Side-chain swaps in an antibody Fv modelled against a peptidoglycan binding-like domain

The target is a peptidoglycan binding-like domain-containing protein from Chromatiaceae.

Target sequence: MSQLIRTGSNGALVRDLQSVINLVQRPAPTLTVDGIFGPKTYAAVITFQGRSALKADGLVGPLTSRALVGAVLSMALPQLRTQPR

Starting heavy and light variable domains, each numbered sequentially: VH: DVQLQESGPSLVKPSQTLSLTCSVTGDSVTSDLWSWIRKFPGNRLEYMGYVLYDGVTYYNPSLKSRISITRDTSKNQYYLDLNSVTTEDTATYYCANDVGEYWGQGTLVTVSA VL: DIVLTQSPATLSVTPGNSVSLSCRASQSVGVLVHWYQQKSHESPRLLIKYASRLQSGIPSRFRGRGRGTRFRLSINSVETEDFGMYFCQQMMVDSVTFGGGTKLEIK

Folding the sequences together gives this model.
């Protein structure tokens, strides 16, 4: 069973979300990594979902989570692909 | 050290637009969520709305047709416009950040003929 | 629209005693509840943010608890400076409202 992270959620998963958003999206200002899913975190998630061609609903479920992981990997993979074997 | 200061008229006539300015020092108006709150006679607080760093706004539904919150990043200020005021809009108006770590001193606005 | 109901409306206490103030939300707001104190002729002062996080500079005799729809502010050993109005606020994305307040007064 999957759980959604949304406005009103708190805890370690929200901290992870905020850290990943800061890394891959670099919002201005950066999110405080406080583990609190409030209006600021909501706006950042909406922006990420829109850029990723997801439903921009502010709900972080399996699809948004996979897109976030993919964004992190995309930052690392271009560097690795340009290096000699 | 963040400081907020409200400015604007203390007396407004019914049907006119109430316009207030919040001047922010010690932080950028683009770096936080910025709010307007008012206190009515009788110690009732009402949250009016906010503007967020990317221009996203929230307005109290009871005010939605009459309220606008904007900002000017070059002046480091944000603004309240409340249209078509009545005597029921008489209140002390406050600017504040996010969860209210910082508040202005408040400005009393009276709506009277 | 999310309604916050604060109780009691007035609470009379002798300094040195402890009190607990209630804030109930009409639907879940997670931990997005904040508590403010307002004395006559002053701006509100943030006491507790996010249900339980004590704001810097606020005495440790103030404590917040709660999640979802039920929230409480406790004041251990009330001091004379604590008398005044107390408000809870919720700040969800599409609803931001205050409670009606609790007046804390000397018994």
């Amino acid at each position: 069973m999957s759980q959604l992270i949304r406005t009103g959620s708190n805890g370690a998963l929200v901290r992870d979300l905020q850290s990943v958003i800061n890394l891959v999206q670099r919002p201005a200002p950066t999110l405080t990594v406080d583990g609190i899913f409030g209006p600021k975190t909501y706006a950042a998630v909406i922006t990420f979902q829109g850029r990723s061609a997801l439903k921009a609903d502010g709900l972080v479920g399996p699809l948004t989570s996979r897109a976030l992981v993919g964004a992190v990997l995309s930052m690392a993979l271009p560097q690795l692909r340009t290096q000699p074997r | 050290d963040v400081q907020l200061q409200e400015s604007g008229p203390s007396l407004v006539k019914p049907s006119q637009t109430l316009s207030l300015t919040c001047s922010v020092t010690g932080d950028s108006v683009t770096s936080d969520l910025w709010s307007w709150i008012r206190k009515f006679p009788g110690n009732r607080l009402e949250y009016m709305g906010y503007v967020l760093y990317d221009g996203v706004t929230y307005y109290n539904p009871s005010l939605k047709s009459r309220i606008s919150i904007t900002r000017d990043t070059s002046k480091n200020q944000y603004y309240l416009d409340l249209n078509s005021v009545t005597t029921e809009d008489t209140a002390t108006y406050y600017c504040a950040n996010d969860v209210g770590e910082y508040w202005g001193q408040g400005t009393l606005v009276t709506v009277s003929a | 629209d999310i309604v916050l109901t604060q109780s009691p409306a007035t609470l009379s206490v002798t300094p040195g005693n402890s009190v607990s103030l209630s804030c109930r939300a009409s639907q879940s707001v997670g931990v997005l509840v904040h508590w403010y104190q307002q004395k006559s002729h002053e701006s509100p002062r943030l006491l507790i943010k996010y249900a339980s996080r004590l704001q810097s500079g606020i005495p440790s005799r103030f404590r917040g608890r709660g999640r979802g729809t039920r929230f409480r502010l406790s004041i251990n050993s009330v001091e004379t400076e604590d008398f005044g109005m107390y408000f809870c606020q919720q700040m969800m994305v599409d609803s931001v409202t205050f409670g009606g307040g609790t007046k804390l007064e000397i018994k």

All structures and binding outcomes described here are computational predictions, and none has been measured.

The first mutant, light V93M, is predicted to bind far worse than the starting design. Light V93, in CDR-L3, rests against target T7 and Y42, between a loop and a helix. With methionine there, the complex can no longer be modelled reliably. Both side chains are hydrophobic, so the likely difficulty is shape, methionine being longer and more flexible than valine.

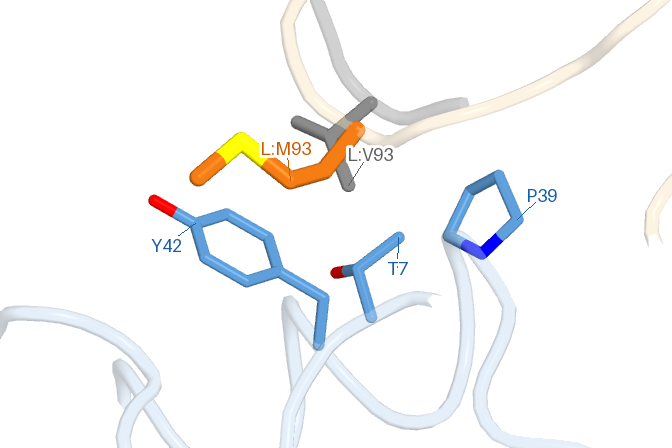
Light V93M beside target T7, P39 and Y42, with the old side chain in gray, the new one in orange and target residues in blue. Each close-up shows one of several predicted models, with close polar atoms joined by dashes; the text counts only contacts that most of the models share.

With heavy D32Q, computed binding goes down sharply. The aspartate, in CDR-H1, forms a salt bridge with target K40, and the mutant has no dependable placement on the target. Glutamine can hydrogen bond but is longer and uncharged, which suggests that this lysine needs a negative partner at the right distance.

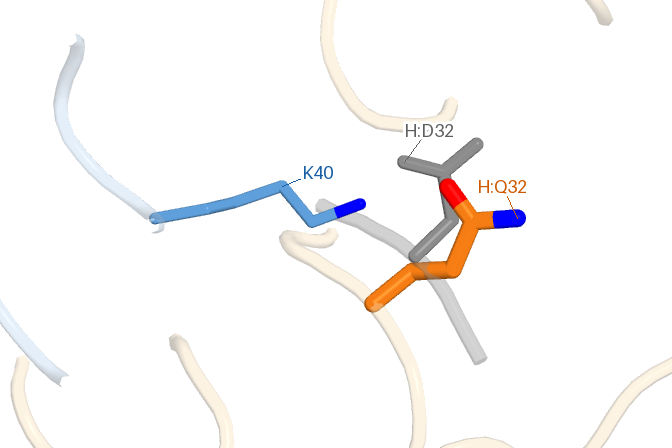
Heavy D32Q shown with target K40.

Heavy T30Q + Y53D brings a large predicted loss. Heavy T30 only grazes target A28 and P29, whereas heavy Y53, in CDR-H2, lies against P29 and K40 and hydrogen bonds to the K40 backbone. The mutant's position on the target is uncertain. Losing the broad aromatic ring is a plausible cause, but the effects of the two swaps cannot be separated.

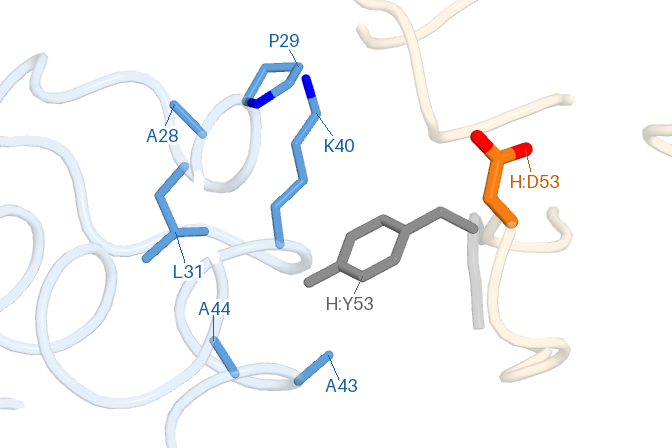
Heavy Y53D among nearby target residues, including P29, K40 and A43.

Light L32T is predicted to bind much worse. This CDR-L1 leucine covers target G8 and G38, where the absence of side chains leaves the backbone open to close approach. No trustworthy complex emerges with threonine, which is shorter and more polar and probably cannot cover the same surface.

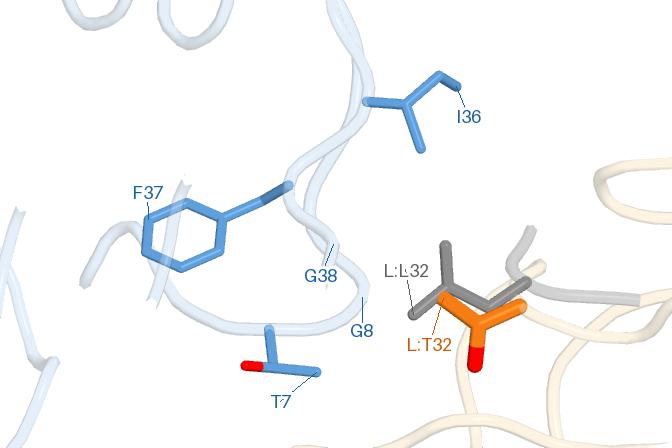
Light L32T with target G8, G38 and neighboring loop residues.

Heavy D54G gives a predicted gain. The CDR-H2 aspartate only skims target A43 and T47, and the glycine has similarly faint contact with I46 and T47. The new contacts come from its neighbors: heavy L52 meets target P39, heavy Y53 meets A43, and heavy V56 meets Y42. Removing a charged side chain and freeing the backbone may let the loop settle against the helix. This mutant becomes the best design so far.

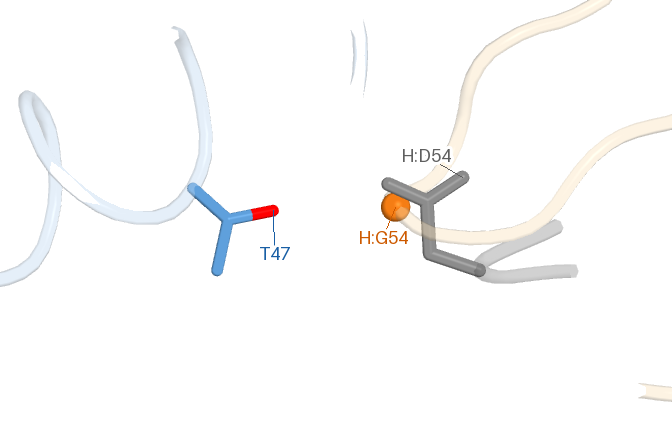
Heavy D54G near target T47, with the old binder superimposed on the new pose.

For heavy G55V + light V31K, computed binding is about level with the best design so far. Neither glycine nor valine at heavy 55 touches the target consistently. In CDR-L1, light V31 contacts target N10 and I36, while the lysine keeps only N10. Heavy L52 also loses P39 and A43, and heavy Y53 loses its hydrogen bond to the K40 backbone. These losses leave the outcome unexplained, and the pair is not kept.

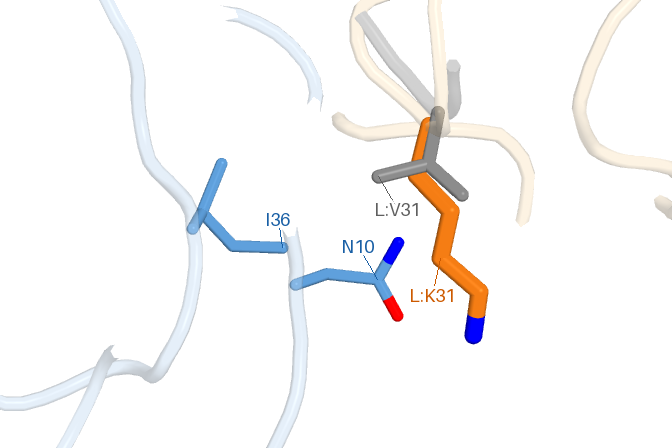
Light V31K beside target N10 and I36.

Heavy Y53G is predicted to bind worse. In the best design so far, the tyrosine spans target P29, K40 and A43 and bonds to the K40 backbone, whereas glycine makes no lasting contact. Heavy L52 also comes away from target P39, and heavy V56 from Y42. The ring therefore seems both to cover target surface and to help seat the rest of CDR-H2.

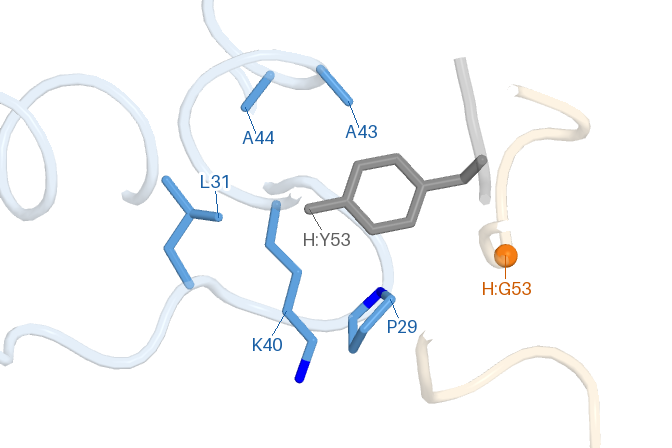
Heavy Y53G with nearby target residues, including P29, K40 and A43.

A large predicted loss follows heavy L33F. The CDR-H1 leucine sits against target P39, and the phenylalanine mutant cannot be placed with confidence. Aromatic rings often pair well with proline, but this site may lack room for a rigid side chain wider than leucine.

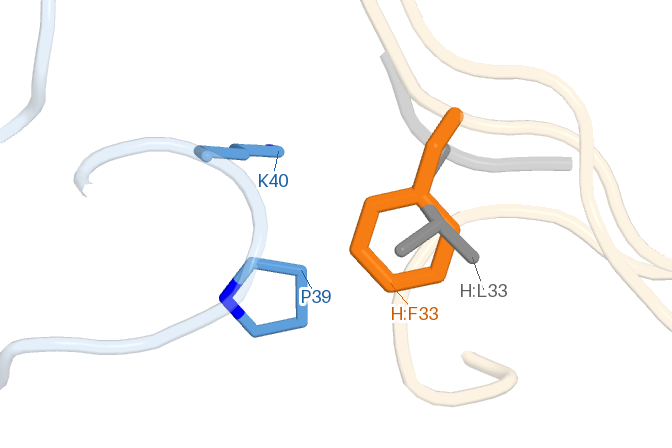
Heavy L33F next to target P39 and K40.

Computed binding goes down steeply with heavy L52W. Heavy L52 nestles against P39, K40 and A43 on the target helix, and tryptophan leaves the binding arrangement unresolved. Its much larger ring system probably crowds a spot that leucine already fills.

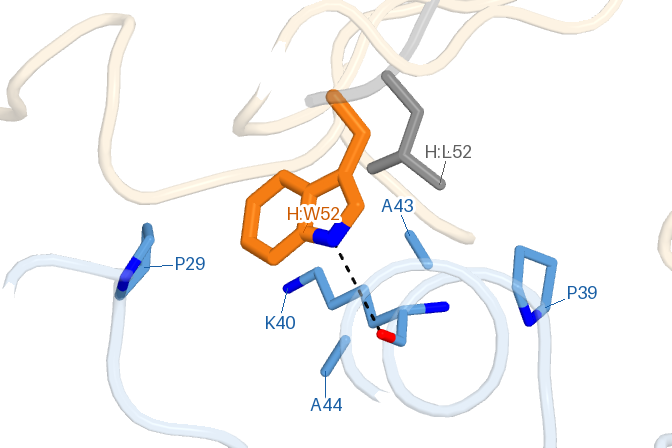
Heavy L52W among nearby target residues, including P39, K40 and A43.

Light M91H + D94T leaves predicted binding essentially unchanged. In CDR-L3, light M91 leans on target P39, which the histidine only brushes. Light 94 has no persistent contact as either aspartate or threonine. The methionine's contact appears dispensable, at least in this pairing, but neither swap is carried forward from this mutant.

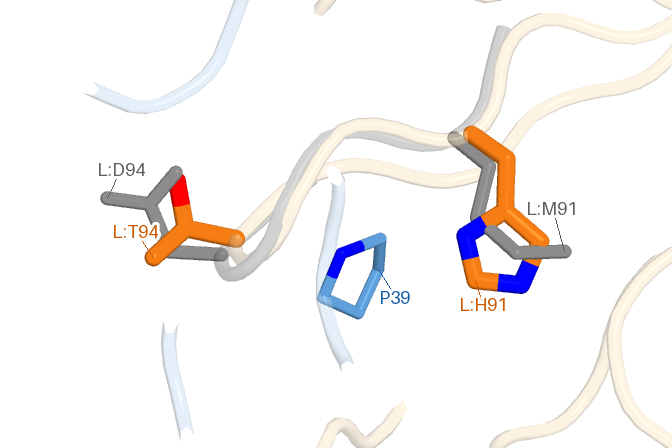
Light M91H + D94T shown with target P39.

Heavy L52D is predicted to bind far worse. The leucine's contacts with target P39, K40 and A43 give way to a complex too uncertain to interpret. Although a lysine is close by, aspartate would put a charge against largely nonpolar surface. Taken with the tryptophan result, this suggests that the position needs both hydrophobic character and moderate size.

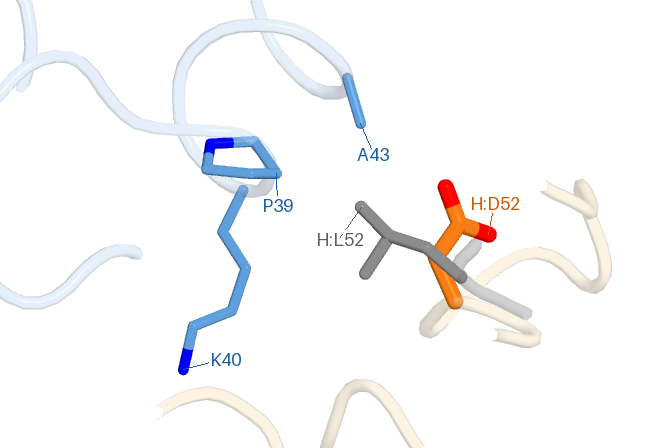
Heavy L52D near target P39, K40 and A43, with the mutant superimposed on the earlier design's pose.

Light Y50L produces a large predicted loss. The tyrosine, in CDR-L2, lies against target I36, and no reliable pose is found once leucine replaces it. Hydrophobicity alone seems insufficient here, and the reach or flat face of the ring may be what suits this target loop.

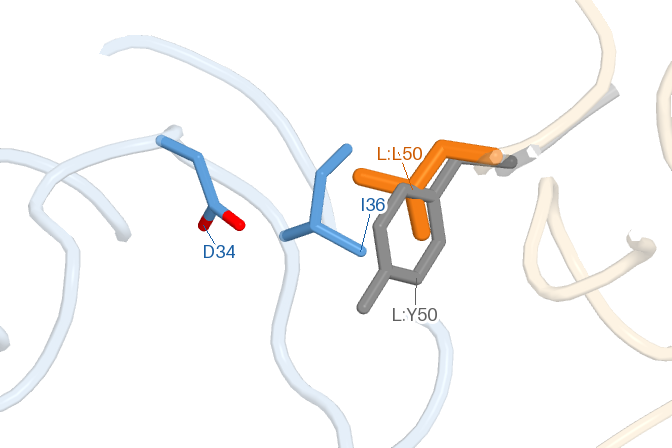
Light Y50L beside target D34 and I36.

With light V31N, computed binding goes down. Valine fits against target N10 and I36, but asparagine makes only glancing contact with either. Light R53 also loses I36, although light M92 gains target G8. Polarity alone is an unlikely explanation, since lysine was tolerated here in a paired swap. More probably, the short amide lacks the nonpolar surface that valine and the stem of lysine can offer N10.

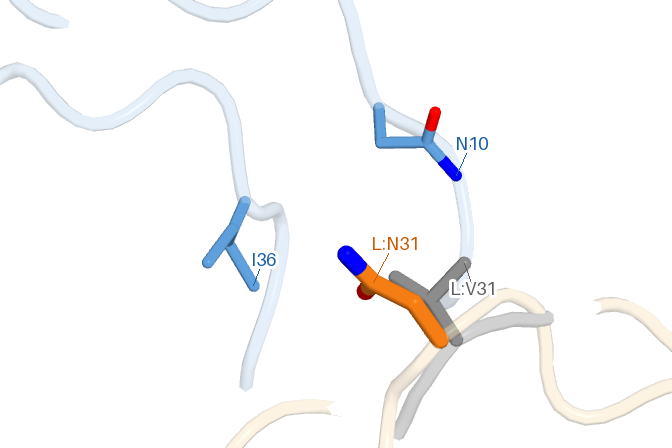
Light V31N beside target N10 and I36.

Light V31K + M91H is predicted to bind better. The lysine keeps valine's contact with target N10 but not with I36, and the histidine touches P39 more lightly than methionine does. Heavy Y53 loses its hydrogen bond to the K40 backbone, and light R53 loses I36, so the contacts do not account for the gain. Each swap appeared earlier with a different partner and no net effect, and neither can be credited alone. Both are kept, joining heavy D54G in the best design so far.

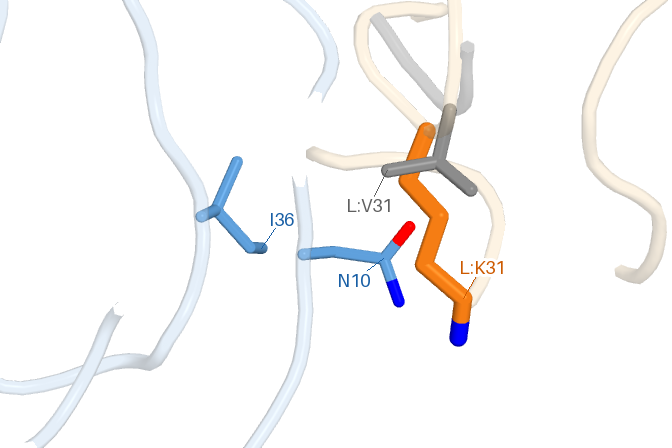
Light V31K, from the V31K + M91H mutant, with target N10 and I36.

Heavy V56D causes a large predicted loss. This CDR-H2 valine lies against Y42 and A43 on the target helix, and the aspartate mutant yields no convincing complex. A carboxylate there would probably have to shed water without finding a positive partner in return.

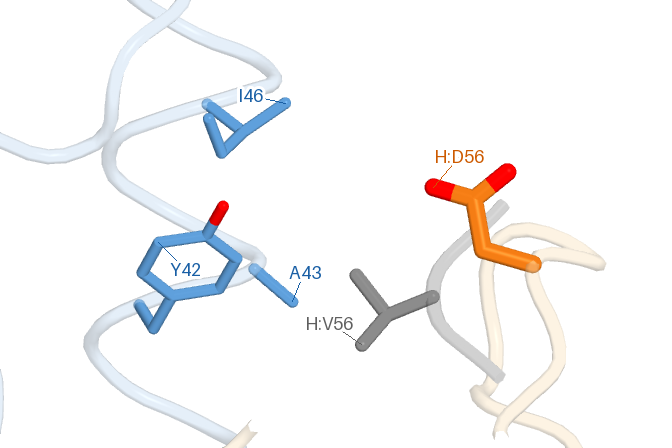
Heavy V56D near target Y42, A43 and I46.

Light Y50E is predicted to bind worse. Glutamate retains the tyrosine's contact with target I36, and light L32 now reaches that residue too, but the new negative charge sits close to target D34. Repulsion is a likely contributor. Since uncharged leucine also gave a predicted loss here, removal of the ring may matter as well.

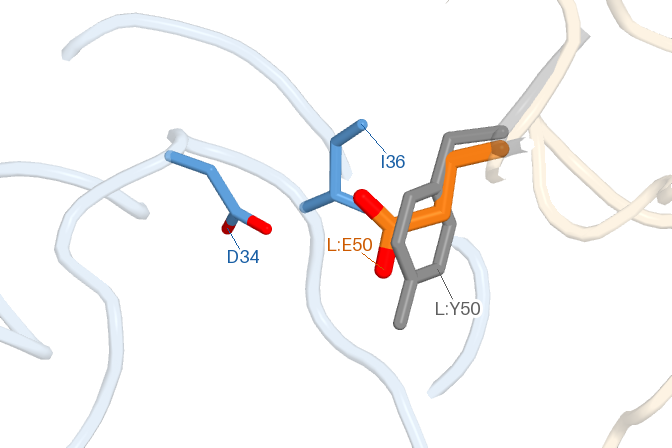
Light Y50E beside target D34 and I36.

Computed binding goes up with heavy G55L. Glycine has no regular contact with the target, whereas leucine reaches A43 and I46 on the helix. Heavy Y53 loses its contact with target K40, but the added hydrophobic surface apparently outweighs this. Valine at heavy 55, tried earlier in a different background, did not engage the target, so leucine's extra length may be important. The swap is carried into the best design so far.

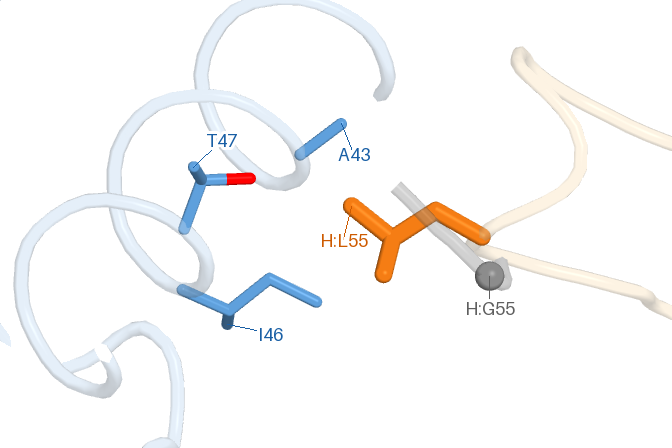
Heavy G55L with target A43, I46 and T47.

Heavy L52Y + L55T is predicted to bind much worse. Tyrosine at heavy 52 keeps target K40 and A43 but loses P39, while threonine at heavy 55 gives up the leucine's hold on A43 and I46. Heavy V56 also parts from Y42. New close contacts of heavy D98 with target K40, light L32 with G8 and light H91 with P39 do not compensate. CDR-H2 seems to fit the helix less well, although either swap or both could be responsible.

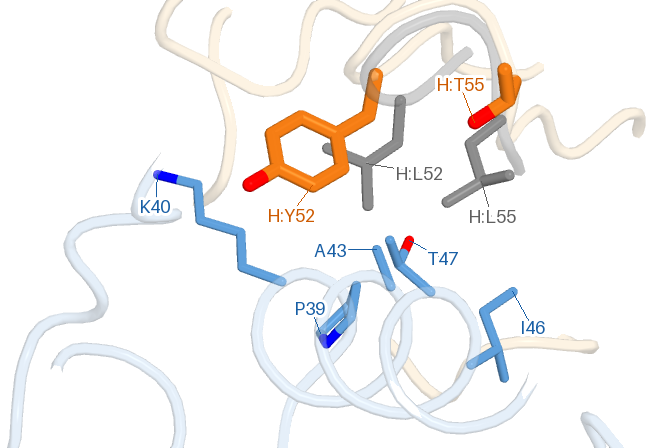
Heavy L52Y + L55T with target P39, K40, A43, I46 and T47.

The best design overall carries heavy D54G + G55L and light V31K + M91H. It is predicted to bind far better than the starting design, and its interface is modelled with confidence.

Final sequences: VH: DVQLQESGPSLVKPSQTLSLTCSVTGDSVTSDLWSWIRKFPGNRLEYMGYVLYGLVTYYNPSLKSRISITRDTSKNQYYLDLNSVTTEDTATYYCANDVGEYWGQGTLVTVSA VL: DIVLTQSPATLSVTPGNSVSLSCRASQSVGKLVHWYQQKSHESPRLLIKYASRLQSGIPSRFRGRGRGTRFRLSINSVETEDFGMYFCQQHMVDSVTFGGGTKLEIK

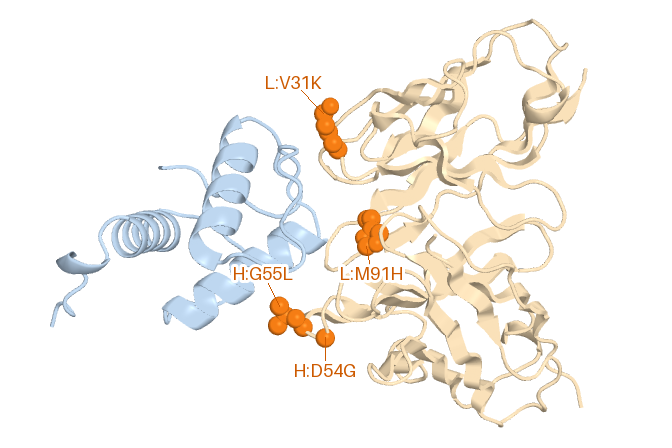
The whole final complex, with the target in pale blue, the binder in pale orange and side chains that differ from the start as orange spheres.

On this target, the predictions favor a close hydrophobic fit along the helix bearing P39, Y42, A43 and I46. Leucines at heavy 33 and 52 cover P39, valines at heavy 56 and light 93 meet Y42, and leucine at heavy 55 extends the contact to I46. Glycine is preferred to aspartate at heavy 54, and tyrosine at heavy 53 spans target P29 and A43. Target K40 pairs with the aspartates at heavy 32 and 98, though only the first was tested by a swap.

Along the target's loops, the predictions favor leucine at light 32 against G38 and tyrosine at light 50 against I36. In the final model, light R53 forms a salt bridge with target D34, light R67 in the framework hydrogen bonds to N10, and light M92 contacts T7, all at positions left unvaried. Lysine at light 31, against target N10, is favored in combination with histidine at light 91.

The predictions argue against bulkier or longer side chains at heavy 33, heavy 52 and light 93, against negative charge at heavy 52, heavy 56 or light 50, and against neutralizing heavy D32. They also disfavor removing the rings at heavy 53 and light 50, or placing short polar side chains at light 31 and 32.